# Side-chain swaps at a nanobody–lipoprotein interface

Target, a lipoprotein from Pseudomonadota: MRRMNPLVLVALLALFGCGQAAENLSIDGAEVAGFEKDEQQIFQMVGANDGWSGEWAGDRVELYEFSDHGSVNHEAFEASVQPNNISGWVEMCVVRNLLMLSKGDNACRELERLAE

Starting nanobody: QVQLQESGGGLVQAGGSLRLSCAASGRTFSTKTMGWFRQAPGKEREFVAAVSWETGKTYNADSVKGRFTISRDNAKNTVSLQMNSLKPEDTAVYYCAAIVVEYGTPEYALYWGQGTQVTVSS

Folding the sequences together gives this model.
Amino acid sequence: MRRMNPLVLVALLALFGCGQAAENLSIDGAEVAGFEKDEQQIFQMVGANDGWSGEWAGDRVELYEFSDHGSVNHEAFEASVQPNNISGWVEMCVVRNLLMLSKGDNACRELERLAE
Amino acid sequence: QVQLQESGGGLVQAGGSLRLSCAASGRTFSTKTMGWFRQAPGKEREFVAAVSWETGKTYNADSVKGRFTISRDNAKNTVSLQMNSLKPEDTAVYYCAAIVVEYGTPEYALYWGQGTQVTVSS
Repeated sequence: MRRMNPLVLVALLALFGCGQAAENLSIDGAEVAGFEKDEQQIFQMVGANDGWSGEWAGDRVELYEFSDHGSVNHEAFEASVQPNNISGWVEMCVVRNLLMLSKGDNACRELERLAE
Repeated sequence: QVQLQESGGGLVQAGGSLRLSCAASGRTFSTKTMGWFRQAPGKEREFVAAVSWETGKTYNADSVKGRFTISRDNAKNTVSLQMNSLKPEDTAVYYCAAIVVEYGTPEYALYWGQGTQVTVSS
């Protein structure tokens, strides 16, 4: 649906503001969609508001919730998914204000579906 | 195999200042984040502040924003917490925490110090 009136589109963006265009997601919302919490992480050390290890779509994951997209701390996790890292994390994905590490290649697709 | 040594705690009057320091030592490791938590008697341990070792980005609990400043010295593997405008509510044992990667391990490890007492008198 890309043929909306430009004024309506501008009004929708104005309602959310420029720095708040994307709607925030939550770990609770991921849990409704199939994420199974295991242990709460020390999420404050990486600047998150919440963080849990768990299972999603058959993958072992860690999922972190930040205040907004701009607050997502990419740098804290980039080393975890380097090819020569033996931690077992194979994928890092960011969807809006959520960041996830996964030991498989299925869970990130599930996270992306939350934003659809 | 990583040890955290805190220093700088003590007794101070309300409105005063203290500077805490914490040094990480041990066999081969790489620091990723260091920070501070605190625990008052009868309360749960709460986050105070943290700093990313790689980027220097800082994170502060709302209760200490504008009063406490965390800083790092990468060469010494030392984190410091400058605590200004102290209030009686800041009285607690302050614990240093560090997330590191140790040589020969595939995962991050979390270490805690023994704690240092901060007492703020009215």

In the starting complex, binder Thr33, Phe37, Ala50, Ala97 and Ile99 surrounded Met45, on a target helix. CDR2 also reached target Asn73 and Glu75, while CDR3 lay beside the target's Ala76–Ser80 helical stretch and the loop beyond it.

All structures and binding outcomes here were predicted by computer, not measured. Each variant was made from and compared with the template, the best design up to that point. Swapped residues always belong to the binder, and numbering is sequential along each chain.

## The Met45 pocket and its surroundings

The first variant combined Thr33 to Ser, Gly35 to Leu, Tyr59 to Arg and Pro106 to Ser. In CDR1, Thr33 had packed against target Met45, which Gly35 grazed. Tyr59 in CDR2 had covered target Val46 and Gly47 and hydrogen-bonded to Asn73, while Pro106 in CDR3 brushed target Asn85 and Ile86. Predicted affinity was far lower. No reliable binding mode emerged, possibly because leucine crowded the pocket.

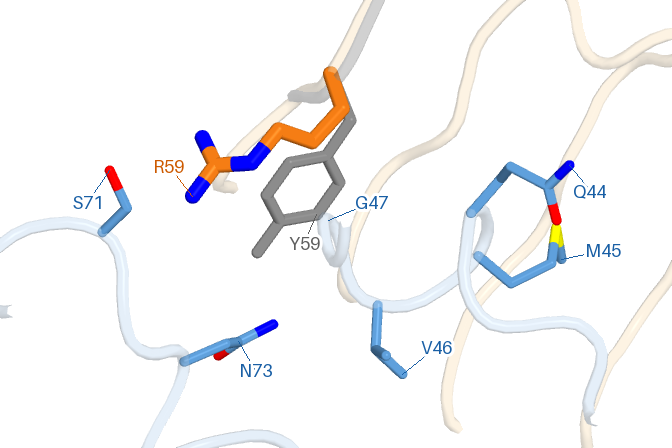
Tyr59 to Arg, overlaid on the template's pose near target Val46, Gly47 and Asn73, with the old side chain gray, the new one orange and target residues blue. Here and below, any dashes link polar atoms that lie close in one sampled model; the text counts only contacts that most of the models share.

Glu54 to Asp and Tyr59 to Leu in CDR2 came next, with Tyr108 to Leu and Leu110 to Ile in CDR3. Besides Tyr59's contacts, these positions had supplied Leu110's packing against target Ile42 and light touches on the target's Glu75–Ser80 helix. The variant scored below the template and could not be placed with confidence. Leucine cannot reproduce Tyr59's hydrogen bond, which may have contributed.

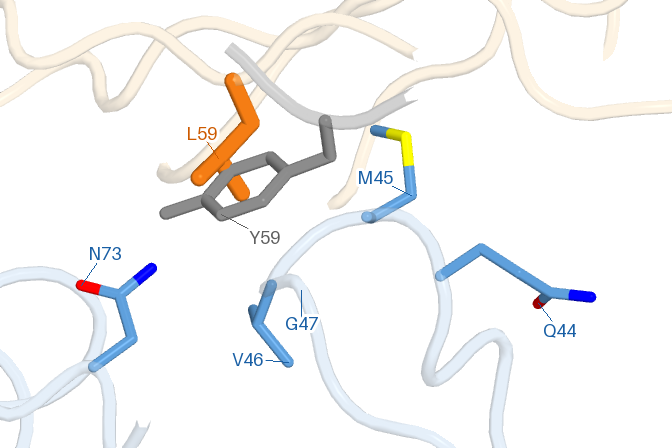
Tyr59 to Leu beside target Val46, Gly47 and Asn73.

Thr33 to Tyr was paired with Gly104 to Glu. The threonine had rested on target Met45, whereas the CDR3 glycine had no lasting partner. The predicted effect was negative, and the pose was uncertain. An aromatic ring may have been too large at position 33.

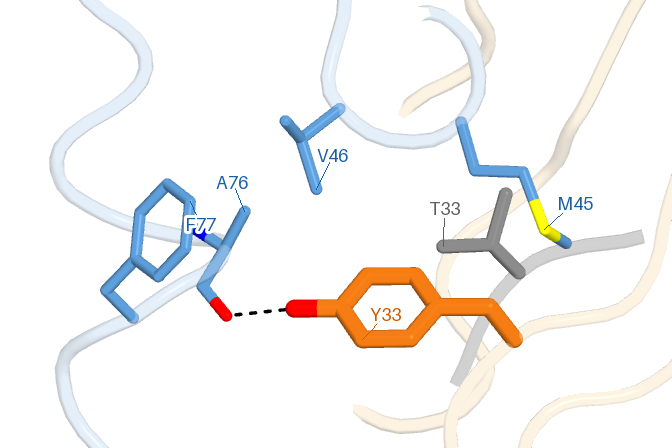
Thr33 to Tyr near target Met45, Val46, Ala76 and Phe77.

Gly35 to Pro and Ile99 to Phe altered neighbors of target Met45, which the glycine had grazed and the CDR3 isoleucine had packed against. The pair was expected to hurt binding severely. No dependable complex was obtained, but proline could have distorted the strand, and phenylalanine could have overfilled the pocket.

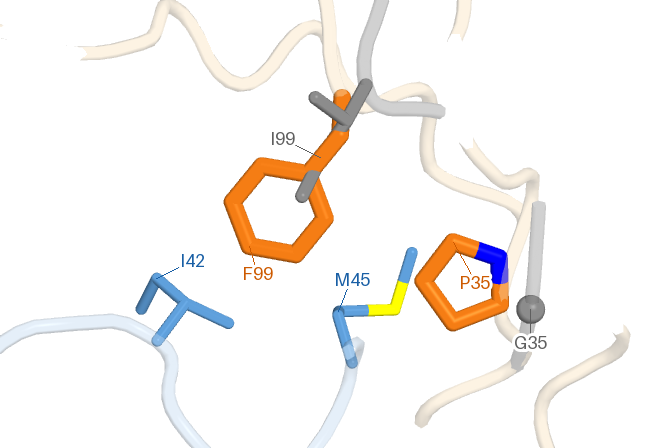
Ile99 to Phe and Gly35 to Pro, overlaid on the template's pose beside target Ile42 and Met45.

Another variant carried Gly35 to Thr, Thr55 to Tyr, Lys57 to Arg and Ala97 to Arg. Ala97 and, more loosely, Gly35 had bordered target Met45; in CDR2, Thr55 had leaned on target Glu75 and Lys57 had skimmed target Ser71. It scored far below the template, with no settled pose. A long, charged arginine next to the nonpolar methionine was a plausible cause. The starting design remained the template.

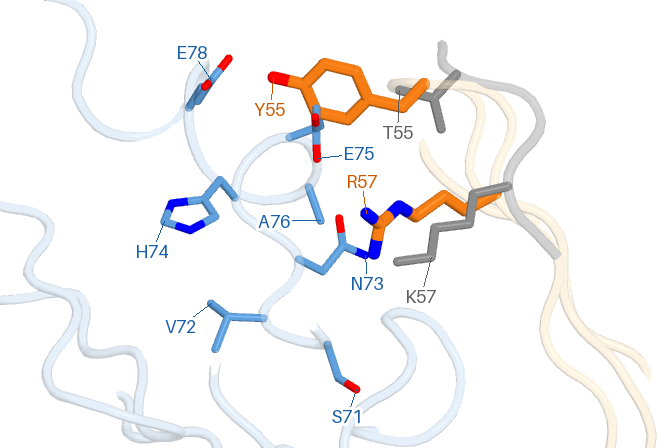
Thr55 to Tyr and Lys57 to Arg, overlaid on the template's pose near target Ser71, Asn73 and Glu75.

## CDR3 and the neighboring loops

Ile99 to Leu, Gly104 to Glu and Pro106 to Gly all fell in CDR3. Ile99 had packed against target Met45, Gly104 had lacked a steady contact, and Pro106 had brushed target Asn85 and Ile86. Predicted affinity was higher, and this variant became the template. Leu99 still met the methionine, which gained packing from binder Leu110 and lost it from binder Ala50. Glu104 found no stable partner, and Gly106 grazed target Ser80. A repacked pocket or a more flexible loop could have been responsible.

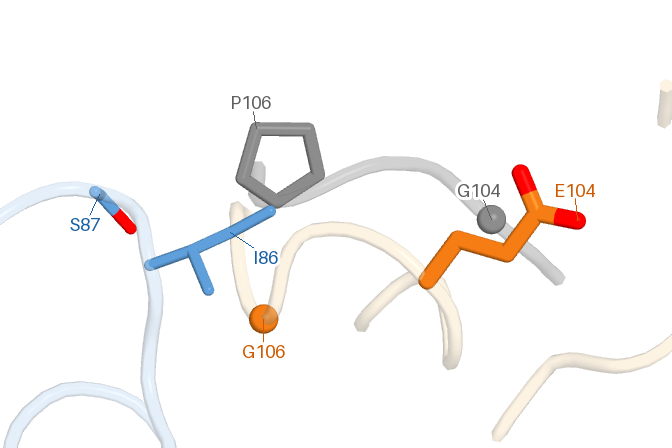
Pro106 to Gly and Gly104 to Glu, shown with target Ile86 and Ser87.

Thr33 to Ile was then combined with Tyr108 to Phe. In the new template, Thr33 packed against target Met45 and hydrogen-bonded to its backbone, while Tyr108 bonded to the backbone of target Ala76 and lay against Phe77. The predicted effect was strongly negative, leaving no trustworthy pose. Both swaps removed a hydroxyl, suggesting that at least one of those bonds mattered.

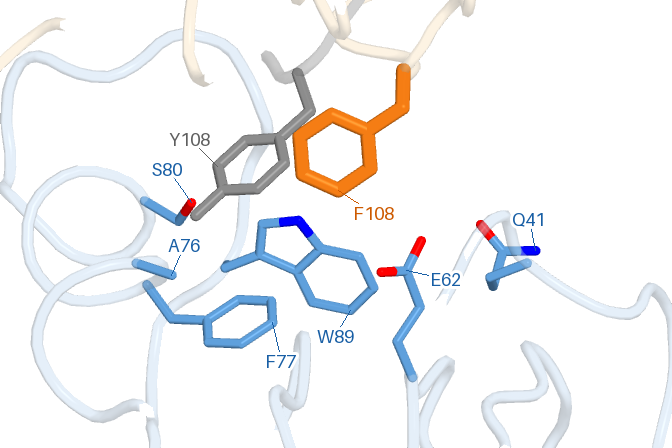
Tyr108 to Phe among target Glu62, Ala76, Phe77 and Ser80.

Tyr59 to Leu returned alongside Ala98 to Tyr and Thr105 to Val. Tyr59 had kept its original partners; in CDR3, Ala98 had lightly touched target Met45, and Thr105 had held target Ile86 through packing and a backbone-to-backbone hydrogen bond. This variant scored far below the template. Its placement was unresolved, so the loss of Tyr59 and added bulk at position 98 both remained possible causes.

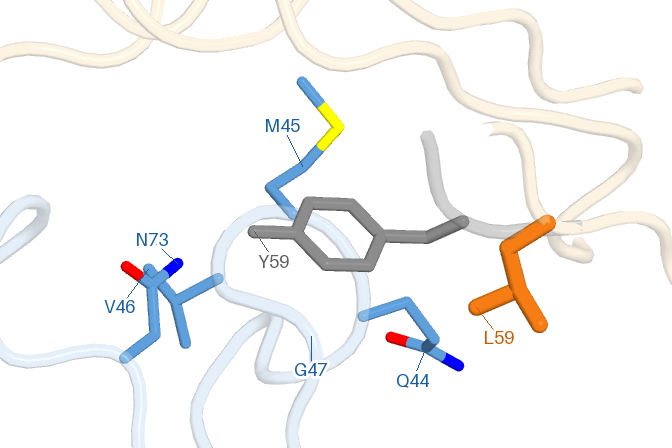
Tyr59 to Leu, shown with target Gln44 through Gly47 and Asn73.

Lys32 to Leu in CDR1 and Glu107 to Asp in CDR3 replaced residues that had only skimmed target Glu75 and Ser87, respectively. Predicted affinity was essentially unchanged, and neither swap was kept. Leu32 packed against target Ala76 and Asp107 hydrogen-bonded to target Ser87, but these contacts brought no evident net benefit.

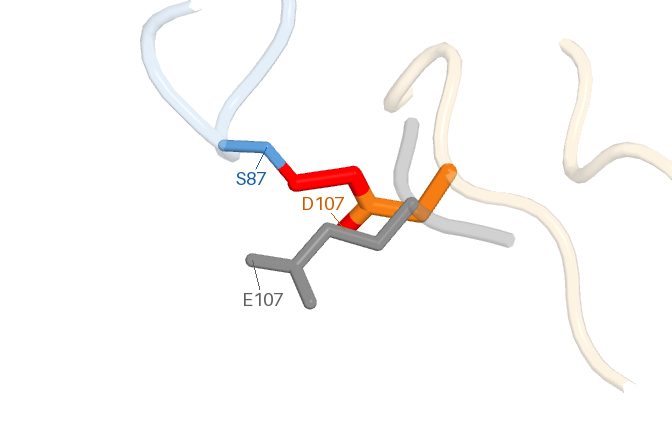
Glu107 to Asp beside target Ser87.

The next variant joined Gly35 to Tyr, Lys57 to Asp, Tyr59 to Leu and Leu99 to Val. Gly35 and Leu99 had flanked target Met45, Lys57 had grazed target Ser71, and Tyr59 had engaged target Val46, Gly47 and Asn73. The combination was expected to hurt greatly and yielded no credible pose. Every replacement of Gly35 had now accompanied a large drop, suggesting little room there, although none was tested alone.

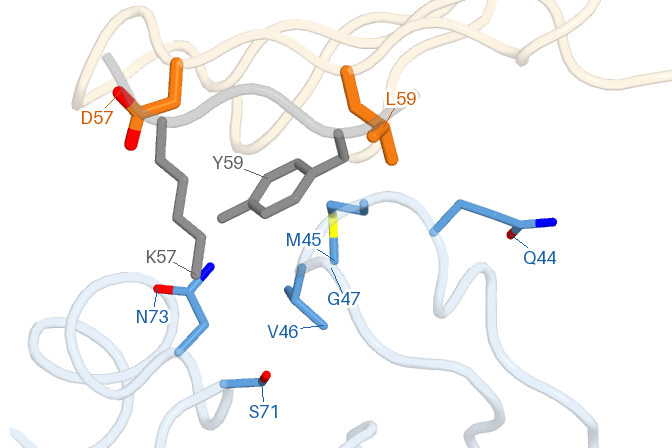
Tyr59 to Leu and Lys57 to Asp near target Val46, Gly47, Ser71 and Asn73.

## The target's Glu75–Ser80 helix and adjoining loop

Gly106 to Gln was paired with Tyr108 to Arg. The glycine had just reached target Ser80, and the tyrosine had contacted target Phe77 and the Ala76 backbone. Predicted affinity was far higher, and both swaps entered the template. Arg108 formed a salt bridge with Glu62 on a target strand, packed against target Phe77 and hydrogen-bonded to Ser80. Gln106 settled against target Ala79 and Asn85, and binder Glu107 gained a bond to the backbone of target Ser87. Arginine probably preserved tyrosine's packing while adding a complementary charge, though its share of the gain was not isolated.

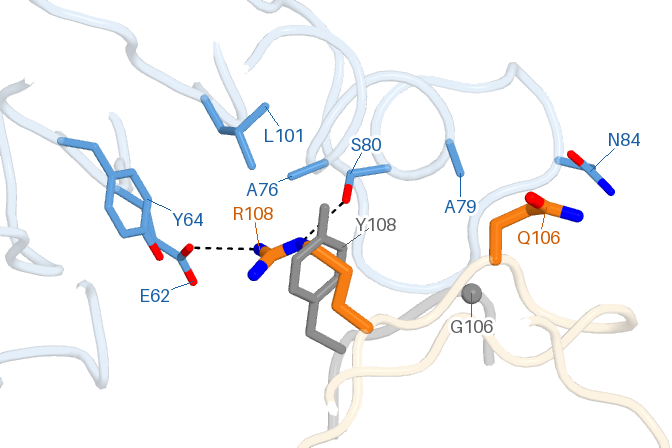
Tyr108 to Arg and Gly106 to Gln among target Glu62, Tyr64, Ala79 and Ser80.

Ala50 to Trp, Thr105 to Ile, Arg108 to Lys and Leu110 to Phe followed. Ala50 in CDR2 had brushed target Gln44 and Met45, Thr105 had held target Ile86, Arg108 had bridged to target Glu62, and Leu110 had covered target Ile42 and Met45. The variant scored far below the template. Ile105 and Phe110 preserved the earlier contacts, and Trp50 bonded to the backbone of target Gln44. Lys108 kept the salt bridge but lost target Phe77 and Ser80, while binder Thr33 stopped packing against the methionine. Charge alone may have been insufficient at position 108, or tryptophan may have disturbed the pocket.

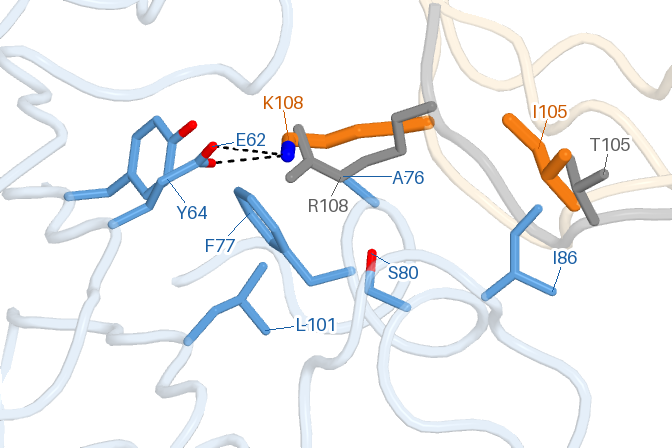
Arg108 to Lys and Thr105 to Ile, shown with target Glu62, Phe77, Ser80 and Ile86.

Thr33 to Ser, Gln106 to Gly, Glu107 to Asp and Leu110 to Asp were made together. Thr33 and Leu110 had contacted target Met45, Gln106 had met target Ala79 and Asn85, and Glu107 had engaged target Ile86 and Ser87. The predicted effect was negative. Ser33 retained threonine's contacts, but Gly106 and Asp107 made only glancing ones, and Asp110 kept target Ile42 while losing Met45. Reduced packing and a charge against a nonpolar patch were likely costs.

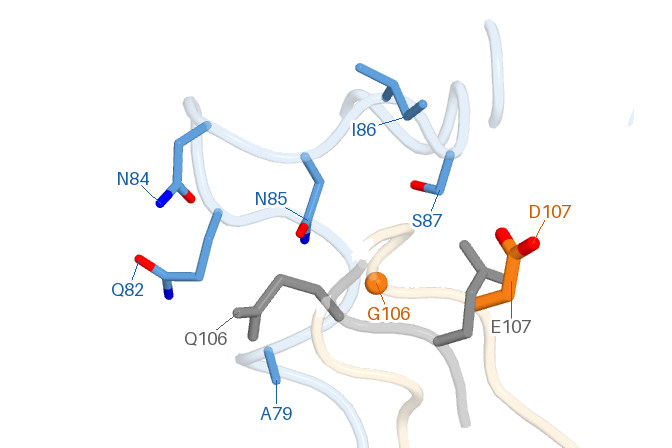
Gln106 to Gly and Glu107 to Asp near target Ala79, Asn85, Ile86 and Ser87.

## The CDR2 and CDR3 edges

One variant combined Glu54 to Leu, Thr55 to Ile, Tyr59 to Asn and Thr105 to Arg. Glu54 had pressed against the like-charged target Glu75, Thr55 had lacked a steady partner, and Tyr59 and Thr105 had held their earlier contacts. Predicted affinity was lower. Leu54 still packed against target Glu75 and Ile55 stayed unengaged, but Asn59 merely grazed target Gln44, and Arg105 lost the backbone bond to target Ile86. These losses may have outweighed any relief of charge repulsion.

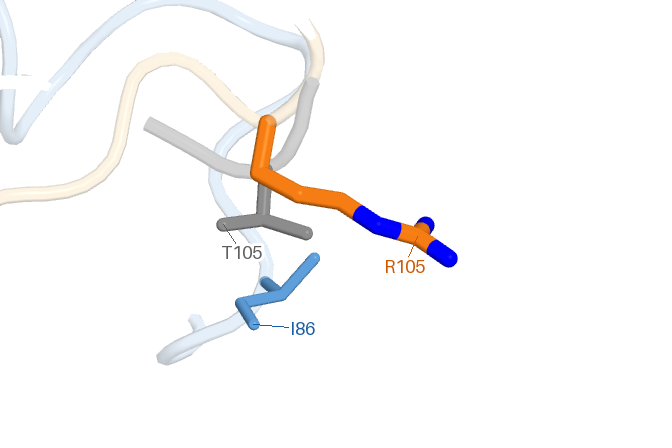
Thr105 to Arg beside target Ile86.

Thr33 to Ala, Ser52 to Asp, Tyr59 to Trp and Thr105 to Asp came next. Ser52 had skimmed target Glu75, and the others had hydrogen-bonded to target Met45, Asn73 and Ile86, respectively. The set was expected to hurt binding and was not kept. Those bonds disappeared, a plausible cause, although some packing persisted and Trp59 bonded to the backbone of target Gln44. Asp52 only brushed target Asn73.

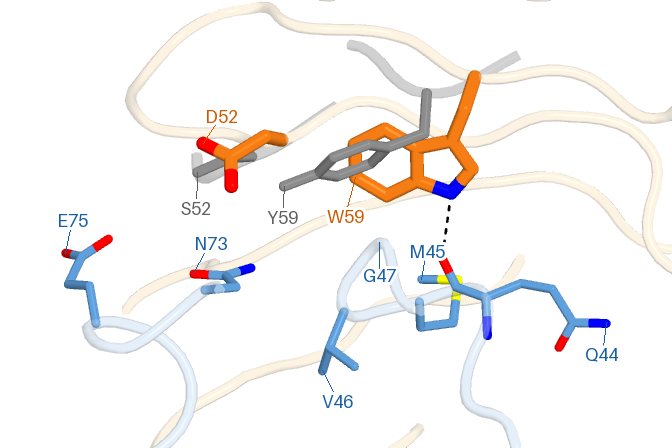
Tyr59 to Trp and Ser52 to Asp near target Gln44, Gly47, Asn73 and Glu75.

Glu54 to Arg was combined with Val101 to Phe, Glu107 to Asp and Leu110 to Tyr. Glu54 had faced target Glu75, Val101 had rested on target Ala79, Glu107 had engaged target Ile86 and Ser87, and Leu110 had covered target Ile42 and Met45. The variant scored above the template and replaced it. Arg54 formed a salt bridge with target Glu75, Asp107 hydrogen-bonded to target Ser80 and Trp89, and both aromatic residues kept their predecessors' partners. Binder Gln106 took over from Thr105 in holding target Ile86, and binder Arg108 traded its bond to target Ser80 for one to Tyr64. Turning repulsion into attraction probably helped, but the swaps' effects could not be separated.

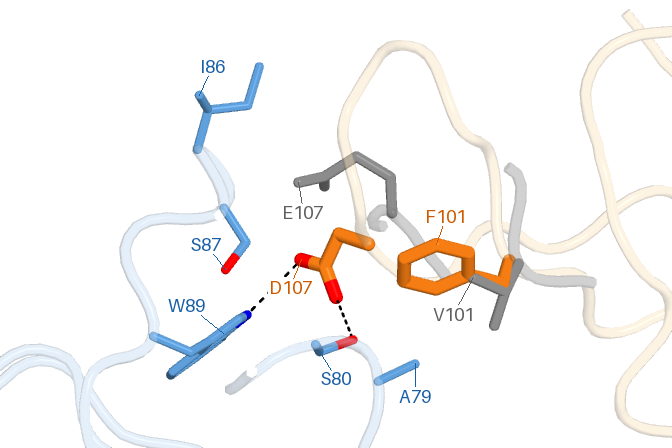
Glu107 to Asp and Val101 to Phe among target Ala79, Ser80, Ser87 and Trp89.

## The whole interface

That variant was the best overall, with predicted affinity far above the start. It carried Arg54, Leu99, Phe101, Glu104, Gln106, Asp107, Arg108 and Tyr110.

Final nanobody: QVQLQESGGGLVQAGGSLRLSCAASGRTFSTKTMGWFRQAPGKEREFVAAVSWRTGKTYNADSVKGRFTISRDNAKNTVSLQMNSLKPEDTAVYYCAALVFEYETQDRAYYWGQGTQVTVSS

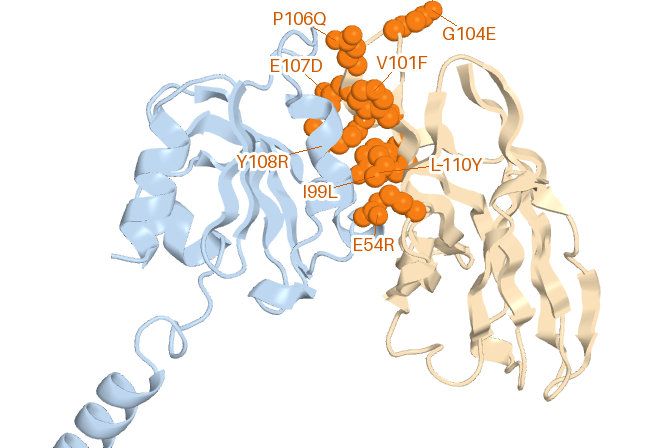
The final complex, with the target pale blue, the binder pale orange and side chains that differ from the start as orange spheres.

Because swaps always came in groups, preferences at single positions remain inferences. The predictions favored a snug, largely nonpolar pocket for target Met45, built from binder Thr33, Phe37, Ala97 and Leu or Tyr at 110, with Thr33 also bonding to the target backbone and binder Tyr59 covering target Val46 and Gly47. They favored arginine at binder positions 108 and 54, opposite target Glu62 and Glu75, with Arg108 also packing against target Phe77. Along the target's Ala79–Trp89 stretch, they favored a hydrophobic residue at binder position 101, glutamine at 106 and an acidic hydrogen-bond acceptor at 107.

The predictions argued against replacing binder Gly35 or Tyr59, adding bulk at 33, 50 or 97–99, placing charge beside target Met45, and putting a purely nonpolar residue or lysine at binder position 108.